The binder covers a patch of a Burkholderiales DUF2249 domain-containing protein where a helix lies beside a β-strand. The strand offers backbone hydrogen bonds, the helix carries charged side chains, and both contribute hydrophobic surface. The starting design is a nanobody whose CDR3 loop pairs with that strand and reaches across to the helix.

Target: MAPKERRSLVFGKFDQLGVNATMELINDQDPVTLRSQFELEKPNLFSWETLESGPEVWRVAVTKLKTKHGAGHCCGACGG

Starting nanobody: QVQLQESGGGLVQAGGSLRLSCAASRSLDDDYSLNWYRQPPGMQRELVATIRRGGRTNYADSVKGRFTISRDRARNTVYLQMNSLKPEDTGVYYCNARERIPRVGLAIAYWGQGTQVTVSS

The predicted pose of the binder on its target:
């Protein structure tokens, strides 16, 4: 399984979350690499709560706390 | 973007009925299982009902015979029909969808924000 493909997919799903929405990651291994990538790429934007820690199933709740922009509305001309 | 929005909560008398809806912002195909959870005041969130691929359902013992989970694939919506409501059914009800992504060996689950159900005597 390619870790970079998994990272891109998970980050895409997270970016699509609304503020205060939660997604759970369910995996057969401890997702330590994904956690480190979230800490590097999205500091202060998420929370990470381990709900189940193996040995057969790891389940983690990832909540979006805020967006990078902070502003609630924007037209197409606002840019980023 | 997958977002889940619950609706249909409110105040209802004991013995009454209520139907909760959970609309998904995108199509949910057969790779999703759909669940309803509830969190009573001051208590832990608990599973209430599940509908899996193929339409198989499971219910918590406390709601069997009174609650029915169903889905409308054309509307991307899952329902929880709640009959013979009791004060014990009071709580925040959450919709949950689990998506399996076999290509990367991962499952992702999504939660709605919840809808309040209050059952008065």
């Amino acid at each position: 399984m390619a870790p970079k493909e998994r990272r891109s997919l998970v980050f895409g799903k997270f970016d699509q979350l609304g503020v205060n929405a939660t997604m759970e990651l369910i995996n057969d291994q401890d997702p330590v690499t994904l956690r480190s990538q979230f800490e590097l790429e999205k500091p202060n934007l998420f929370s990470w709560e381990t709900l189940e820690s193996g040995p057969e199933v790891w389940r983690v709740a990832v909540t979006k706390l805020k967006t990078k922009h902070g502003a609630g509305h924007c037209c197409g001309a606002c840019g980023g | 973007q997958v977002q889940l929005q619950e609706s249909g909560g409110g105040l209802v008398q004991a013995g009454g009925s209520l139907r909760l809806s959970c609309a998904a912002s995108r199509s949910l195909d057969d790779d999703y299982s759909l669940n309803w959870y509830r969190q009573p005041p001051g208590m832990q969130r608990e599973l209430v009902a599940t509908i899996r691929r193929g339409g198989r359902t499971n219910y918590a013992d406390s709601v069997k015979g009174r609650f029915t989970i169903s889905r409308d694939r054309a509307r991307n919506t899952v329902y929880l029909q709640m009959n013979s409501l009791k004060p014990e059914d009071t709580g925040v009800y959450y919709c949950n969808a689990r998506e399996r992504i076999p290509r990367v060996g991962l499952a992702i689950a999504y939660w709605g924000q919840g809808t309040q159900v209050t059952v008065s005597s």

All structures and binding outcomes here are computed rather than measured. Numbering is sequential along each chain, not an antibody scheme, and residues belong to the binder unless assigned to the target. Each candidate is built on the incumbent, the best design so far.

## Candidate 1: positions 106 and 108

Leu106Trp + Ile108Lys — predicted call: worse. In the incumbent, Leu106 rests against target Arg6 and Asn27, while Ile108 nestles among target Lys13, Met23 and Leu25. The variant cannot be placed reliably. Burying a charge at 108 is a plausible cost, though the bulky tryptophan could also interfere.

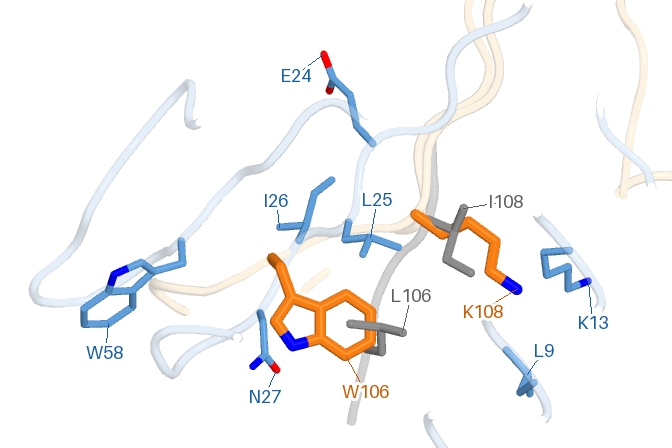
Leu106Trp + Ile108Lys overlaid on the incumbent's pose, with old side chains gray, new ones orange, and target residues including Lys13, Leu25 and Asn27 blue. In every panel, a dashed line is a polar contact in that particular model; the text follows the consensus of the predictions, so the two can differ.

## Candidate 2: positions 103, 108 and 109

The Arg103Leu + Ile108Leu + Ala109Glu variant is expected to bind less tightly than the incumbent. Its pose is uncertain, but leucine cannot keep Arg103's salt bridge to target Glu5. Ala109 pairs with the backbone of target Glu24, so glutamate there may bring like charges together. The subtler reshaping at 108 cannot be judged separately.

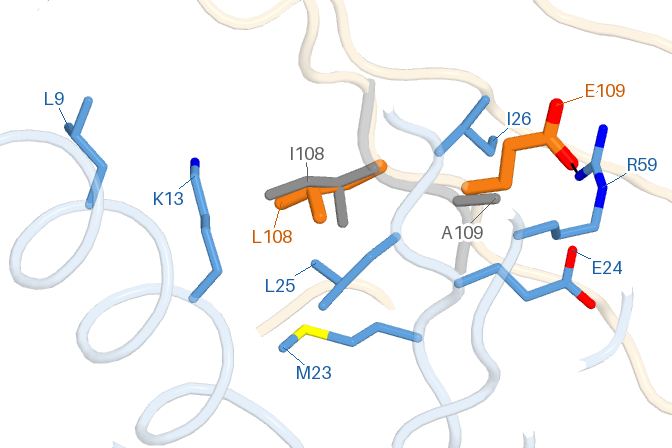
Ile108Leu + Ala109Glu beside target Met23, Glu24 and Leu25.

## Candidate 3: positions 107 and 108

On the model's evidence, Ala107Gly + Ile108Pro may well bind far less tightly than the incumbent. Ala107 touches target Ile26 and hydrogen-bonds to its backbone. No dependable structure emerges for the variant, but a flexible glycine followed by proline, a poor strand former, could disrupt this pairing.

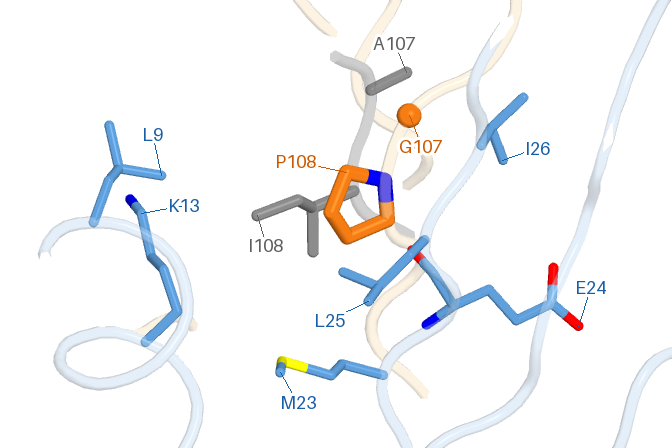
Ala107Gly + Ile108Pro superposed on the incumbent's pose, near target Met23, Leu25 and Ile26.

## Candidate 4: positions 99 and 105

Under Glu99Gln + Gly105Tyr, predicted binding is preserved. Glu99's salt bridge to target Lys13 becomes a hydrogen bond, suggesting that a neutral polar partner can serve. Tyr105, like the glycine it replaces, only grazes the target. The incumbent stays.

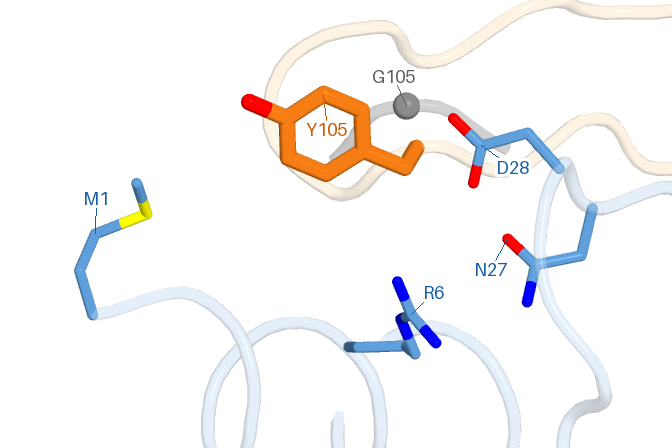
Gly105Tyr near target Arg6 and Asn27.

## Candidate 5: positions 108 and 110

With Ile108Arg + Tyr110Ser in place, the nanobody is predicted to bind much more loosely. Both original side chains lie against target Met23. The new contacts are unresolved, but exchanging a hydrophobe for a charge and a ring for a small hydroxyl probably leaves this nonpolar patch poorly covered.

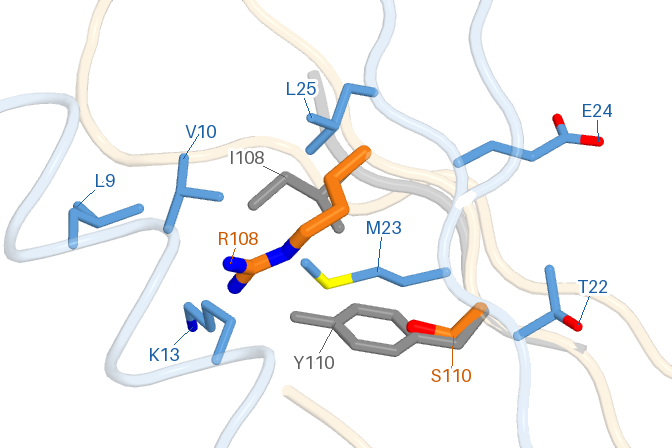
Ile108Arg + Tyr110Ser laid over the incumbent's pose, with target Lys13, Met23 and Leu25.

## Candidate 6: positions 108 and 109

My read on Ile108Ala + Ala109Arg: probably a large loss in predicted affinity. The model gives no trustworthy placement. Alanine is likely too short to fill Ile108's space against target Met23 and Leu25, and any attraction between Arg109 and target Glu24 fails to rescue the pair.

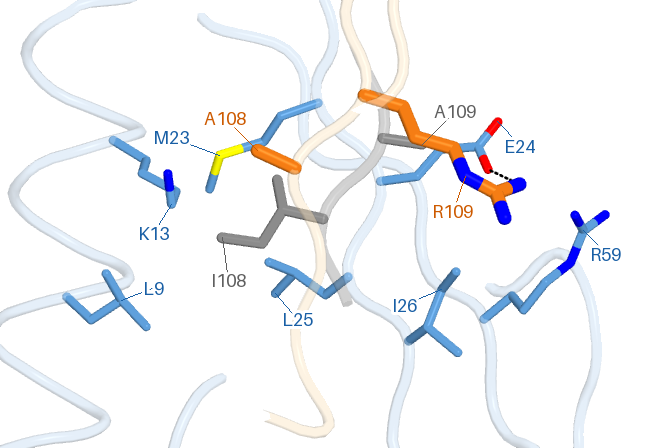
Ile108Ala + Ala109Arg with target Met23, Glu24, Leu25 and Arg59.

## Candidate 7: positions 58, 98 and 106

Asn58Asp + Arg98Ile + Leu106Ile — predicted call: no real difference. Position 58, in CDR2, makes no lasting contact either way. Ile98 removes a positive charge near target Arg59, while Ile106 keeps contact with target Arg6 but loses target Asn27. Arg103 also settles against target Glu5. Small gains and losses may cancel, and none of these changes is kept.

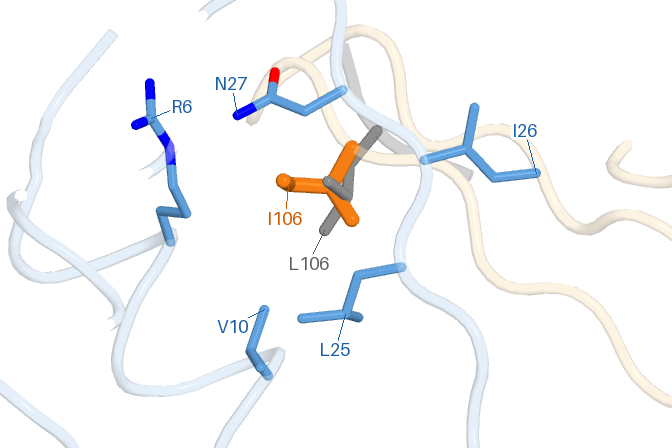
Leu106Ile near target Arg6, Leu25 and Asn27.

## Candidate 8: positions 101 and 107

The Ile101Tyr + Ala107Gly variant should, by prediction, bind more tightly than the incumbent. Tyr101 retains the contact with target Leu9 on the helix. Gly107 gives up side-chain contact with target Ile26 but keeps the backbone bond, and Leu106 shifts from target Asn27 to target Leu25. The broader ring or that better hydrophobic match could explain the gain. This becomes the incumbent.

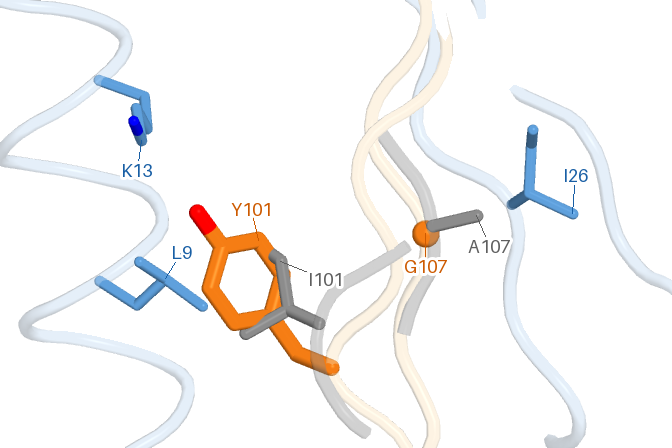
Ile101Tyr + Ala107Gly with target Leu9, Lys13 and Ile26.

## Candidate 9: positions 53 and 106

As modelled, Arg53Ser + Leu106Ile may well bind far less tightly than the incumbent. Arg53, in CDR2, has no stable target partner, whereas Leu106 now lies against target Leu9 and Leu25. The variant has no reliable pose. Since candidate 7 tolerates Ile106, either its branching suits the new setting poorly or Arg53 matters indirectly; the contacts do not settle it.

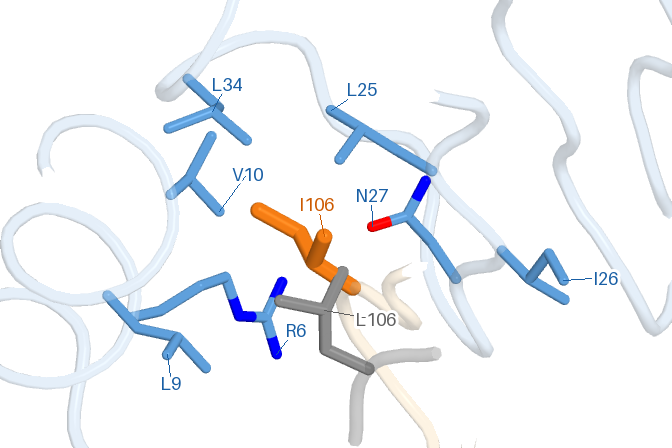
Leu106Ile overlaid on the incumbent's pose, near target Leu9, Val10 and Leu25.

## Candidate 10: positions 107, 109 and 110

Modelled binding under Gly107Asn + Ala109Asn + Tyr110Leu is preserved. Both asparagines keep the backbone pairing. Asn107 adds contact with target Ile26, Asn109 adds packing and a hydrogen bond to target Glu24, and Leu110 still covers target Met23. The added contacts bring no net benefit, so the incumbent stands.

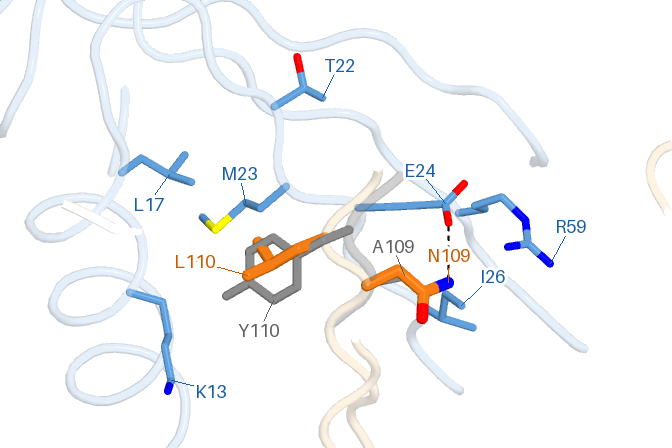
Ala109Asn + Tyr110Leu beside target Met23 and Glu24.

## Candidate 11: positions 103 and 110

Once Arg103Tyr + Tyr110Arg is introduced, the nanobody is expected to bind much more loosely. Its arrangement is unclear, but tyrosine cannot replace the salt bridge to target Glu5, and arginine puts a charge where a ring covers target Met23. Either could be costly.

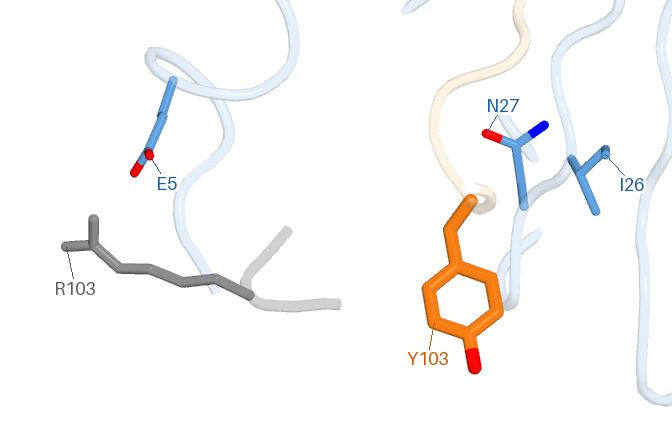
Arg103Tyr superposed on the incumbent's pose, with target Glu5, Ile26 and Asn27.

## Candidate 12: positions 99 and 101

My read on Glu99Pro + Tyr101Ile: probably a large drop in computed affinity. No convincing pose is found. Proline removes Glu99's salt bridge to target Lys13 without offering glutamine's hydrogen bond, and may distort CDR3. Taking the tyrosine ring off target Leu9 could add to the loss.

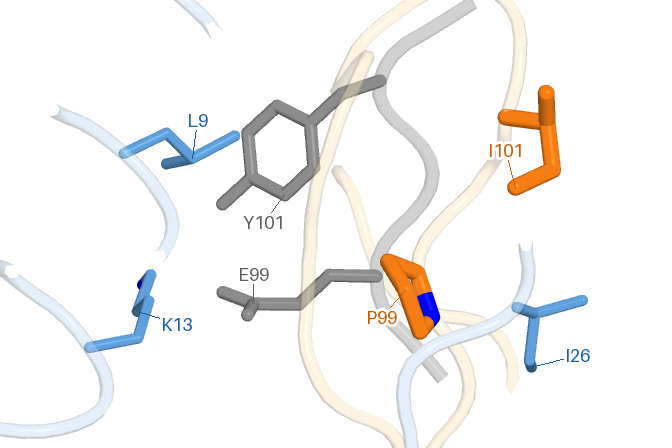
Glu99Pro + Tyr101Ile laid over the incumbent's pose, beside target Leu9 and Lys13.

## Candidate 13: positions 30 and 110

Asp30Gly + Tyr110Phe — predicted call: better. Phe110 reaches target Leu17 as well as target Met23. Position 30, in CDR1, makes no steady contact before or after, but neighbouring Asp29 gains a salt bridge to target Lys13, perhaps because glycine frees the loop. Ile108 also picks up target Leu9. Both changes carry forward.

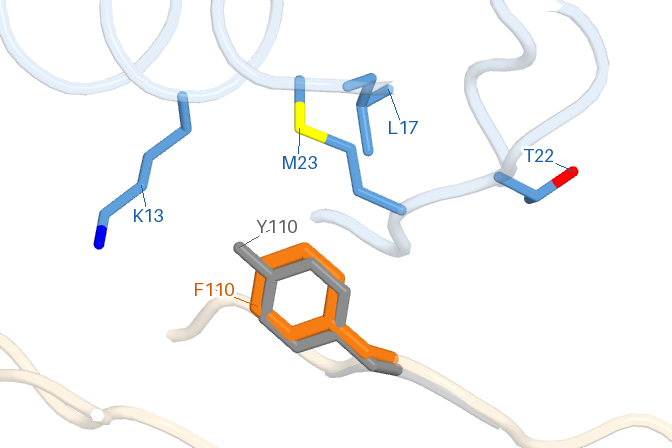
Tyr110Phe with target Leu17 and Met23.

## Candidate 14: positions 29, 101 and 110

The Asp29Glu + Tyr101Ile + Phe110Arg variant is predicted to bind less tightly than the incumbent. Target Lys13 loses both Asp29's salt bridge and a hydrogen bond that Tyr101 makes in the incumbent, while Leu106 and Ile108 leave target Leu9. Arg110 still lies along target Leu17 and Met23 and adds a hydrogen bond to the backbone of target Thr22, apparently too little compensation.

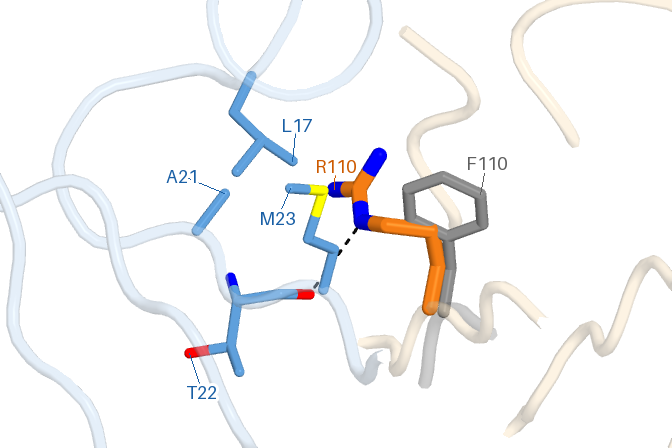
Phe110Arg beside target Leu17, Thr22 and Met23.

## Candidate 15: positions 105, 107 and 110

Taken together, Gly105Lys + Gly107Leu + Phe110Tyr may well tighten predicted binding. Leu107 restores side-chain contact with target Ile26 while keeping the backbone bond, and Ile108 gains target Leu25. Lys105 only brushes the surface, and Tyr110 keeps phenylalanine's partners. Better hydrophobic cover of the strand is a likely reason, although no change is isolated. This candidate replaces the incumbent.

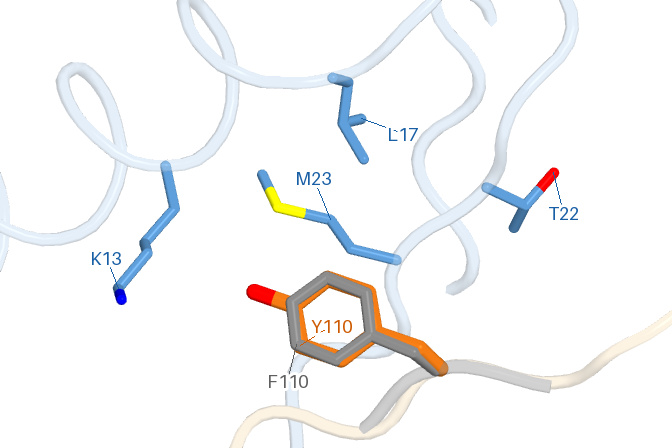
Phe110Tyr with target Leu17 and Met23.

## Candidate 16: positions 29 and 107

Predicted binding under Asp29Met + Leu107Lys is severely impaired. Lys107 keeps both interactions with target Ile26, but Met29 abandons the salt bridge to target Lys13. Tyr101 also loses target Leu9 and Lys13, and Arg103 loses its bridge to target Glu5. This suggests a weakened hold on the helix, which new contacts from Val2 to target Gln16 and Gly18 do not offset.

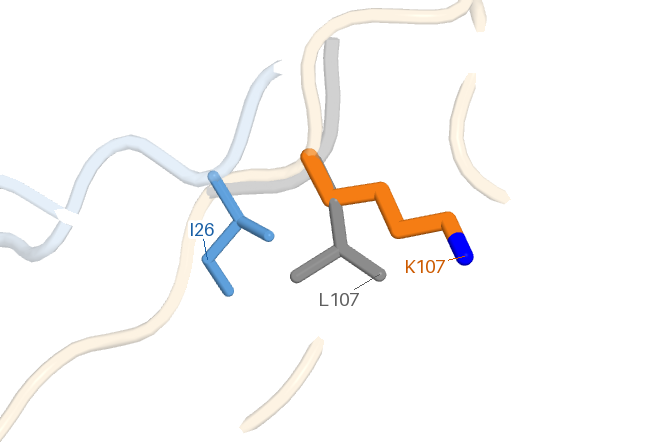
Leu107Lys against target Ile26.

## The resulting design

Candidate 15 is the best overall, with far better predicted binding than the starting nanobody. It carries Asp30Gly + Ile101Tyr + Gly105Lys + Ala107Leu, with position 110 back at tyrosine.

Final sequence: QVQLQESGGGLVQAGGSLRLSCAASRSLDGDYSLNWYRQPPGMQRELVATIRRGGRTNYADSVKGRFTISRDRARNTVYLQMNSLKPEDTGVYYCNARERYPRVKLLIAYWGQGTQVTVSS

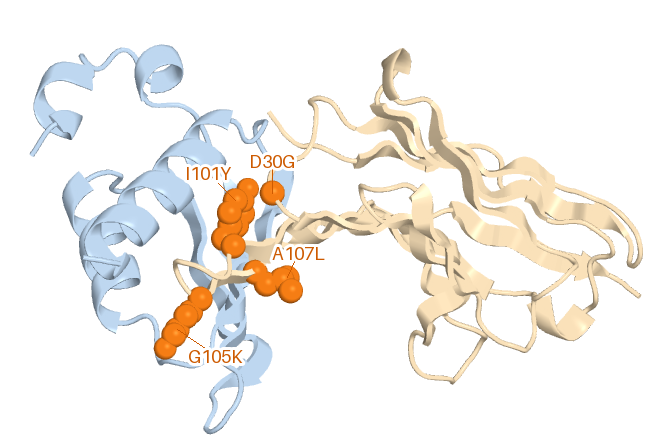
The whole final complex, with the target pale blue, the binder pale orange, and side chains that differ from the start as orange spheres.

## What this target wants

The predictions favor a CDR3 whose backbone at 107 and 109 pairs with target Ile26 and Glu24. Between those positions they favor Ile108, which touches target Leu9, Lys13, Met23 and Leu25. Every candidate replacing it fares worse, though always with other changes present. Position 107 accepts several side chains, with leucine in the best design, and 109 accepts neutral alanine or asparagine. Leu106 suits target Leu25, while 110 favors tyrosine, phenylalanine or leucine over target Met23.

Along the helix, the favored arrangement pairs Arg103 with target Glu5, lays Tyr101 on target Leu9, and gives target Lys13 acidic or hydrogen-bonding partners at 29, 99 and 101. Position 105 appears permissive. The predictions argue against proline at 99 or 108, charged residues at 108 through 110, small side chains at 108 or 110, and replacing Asp29 or Arg103.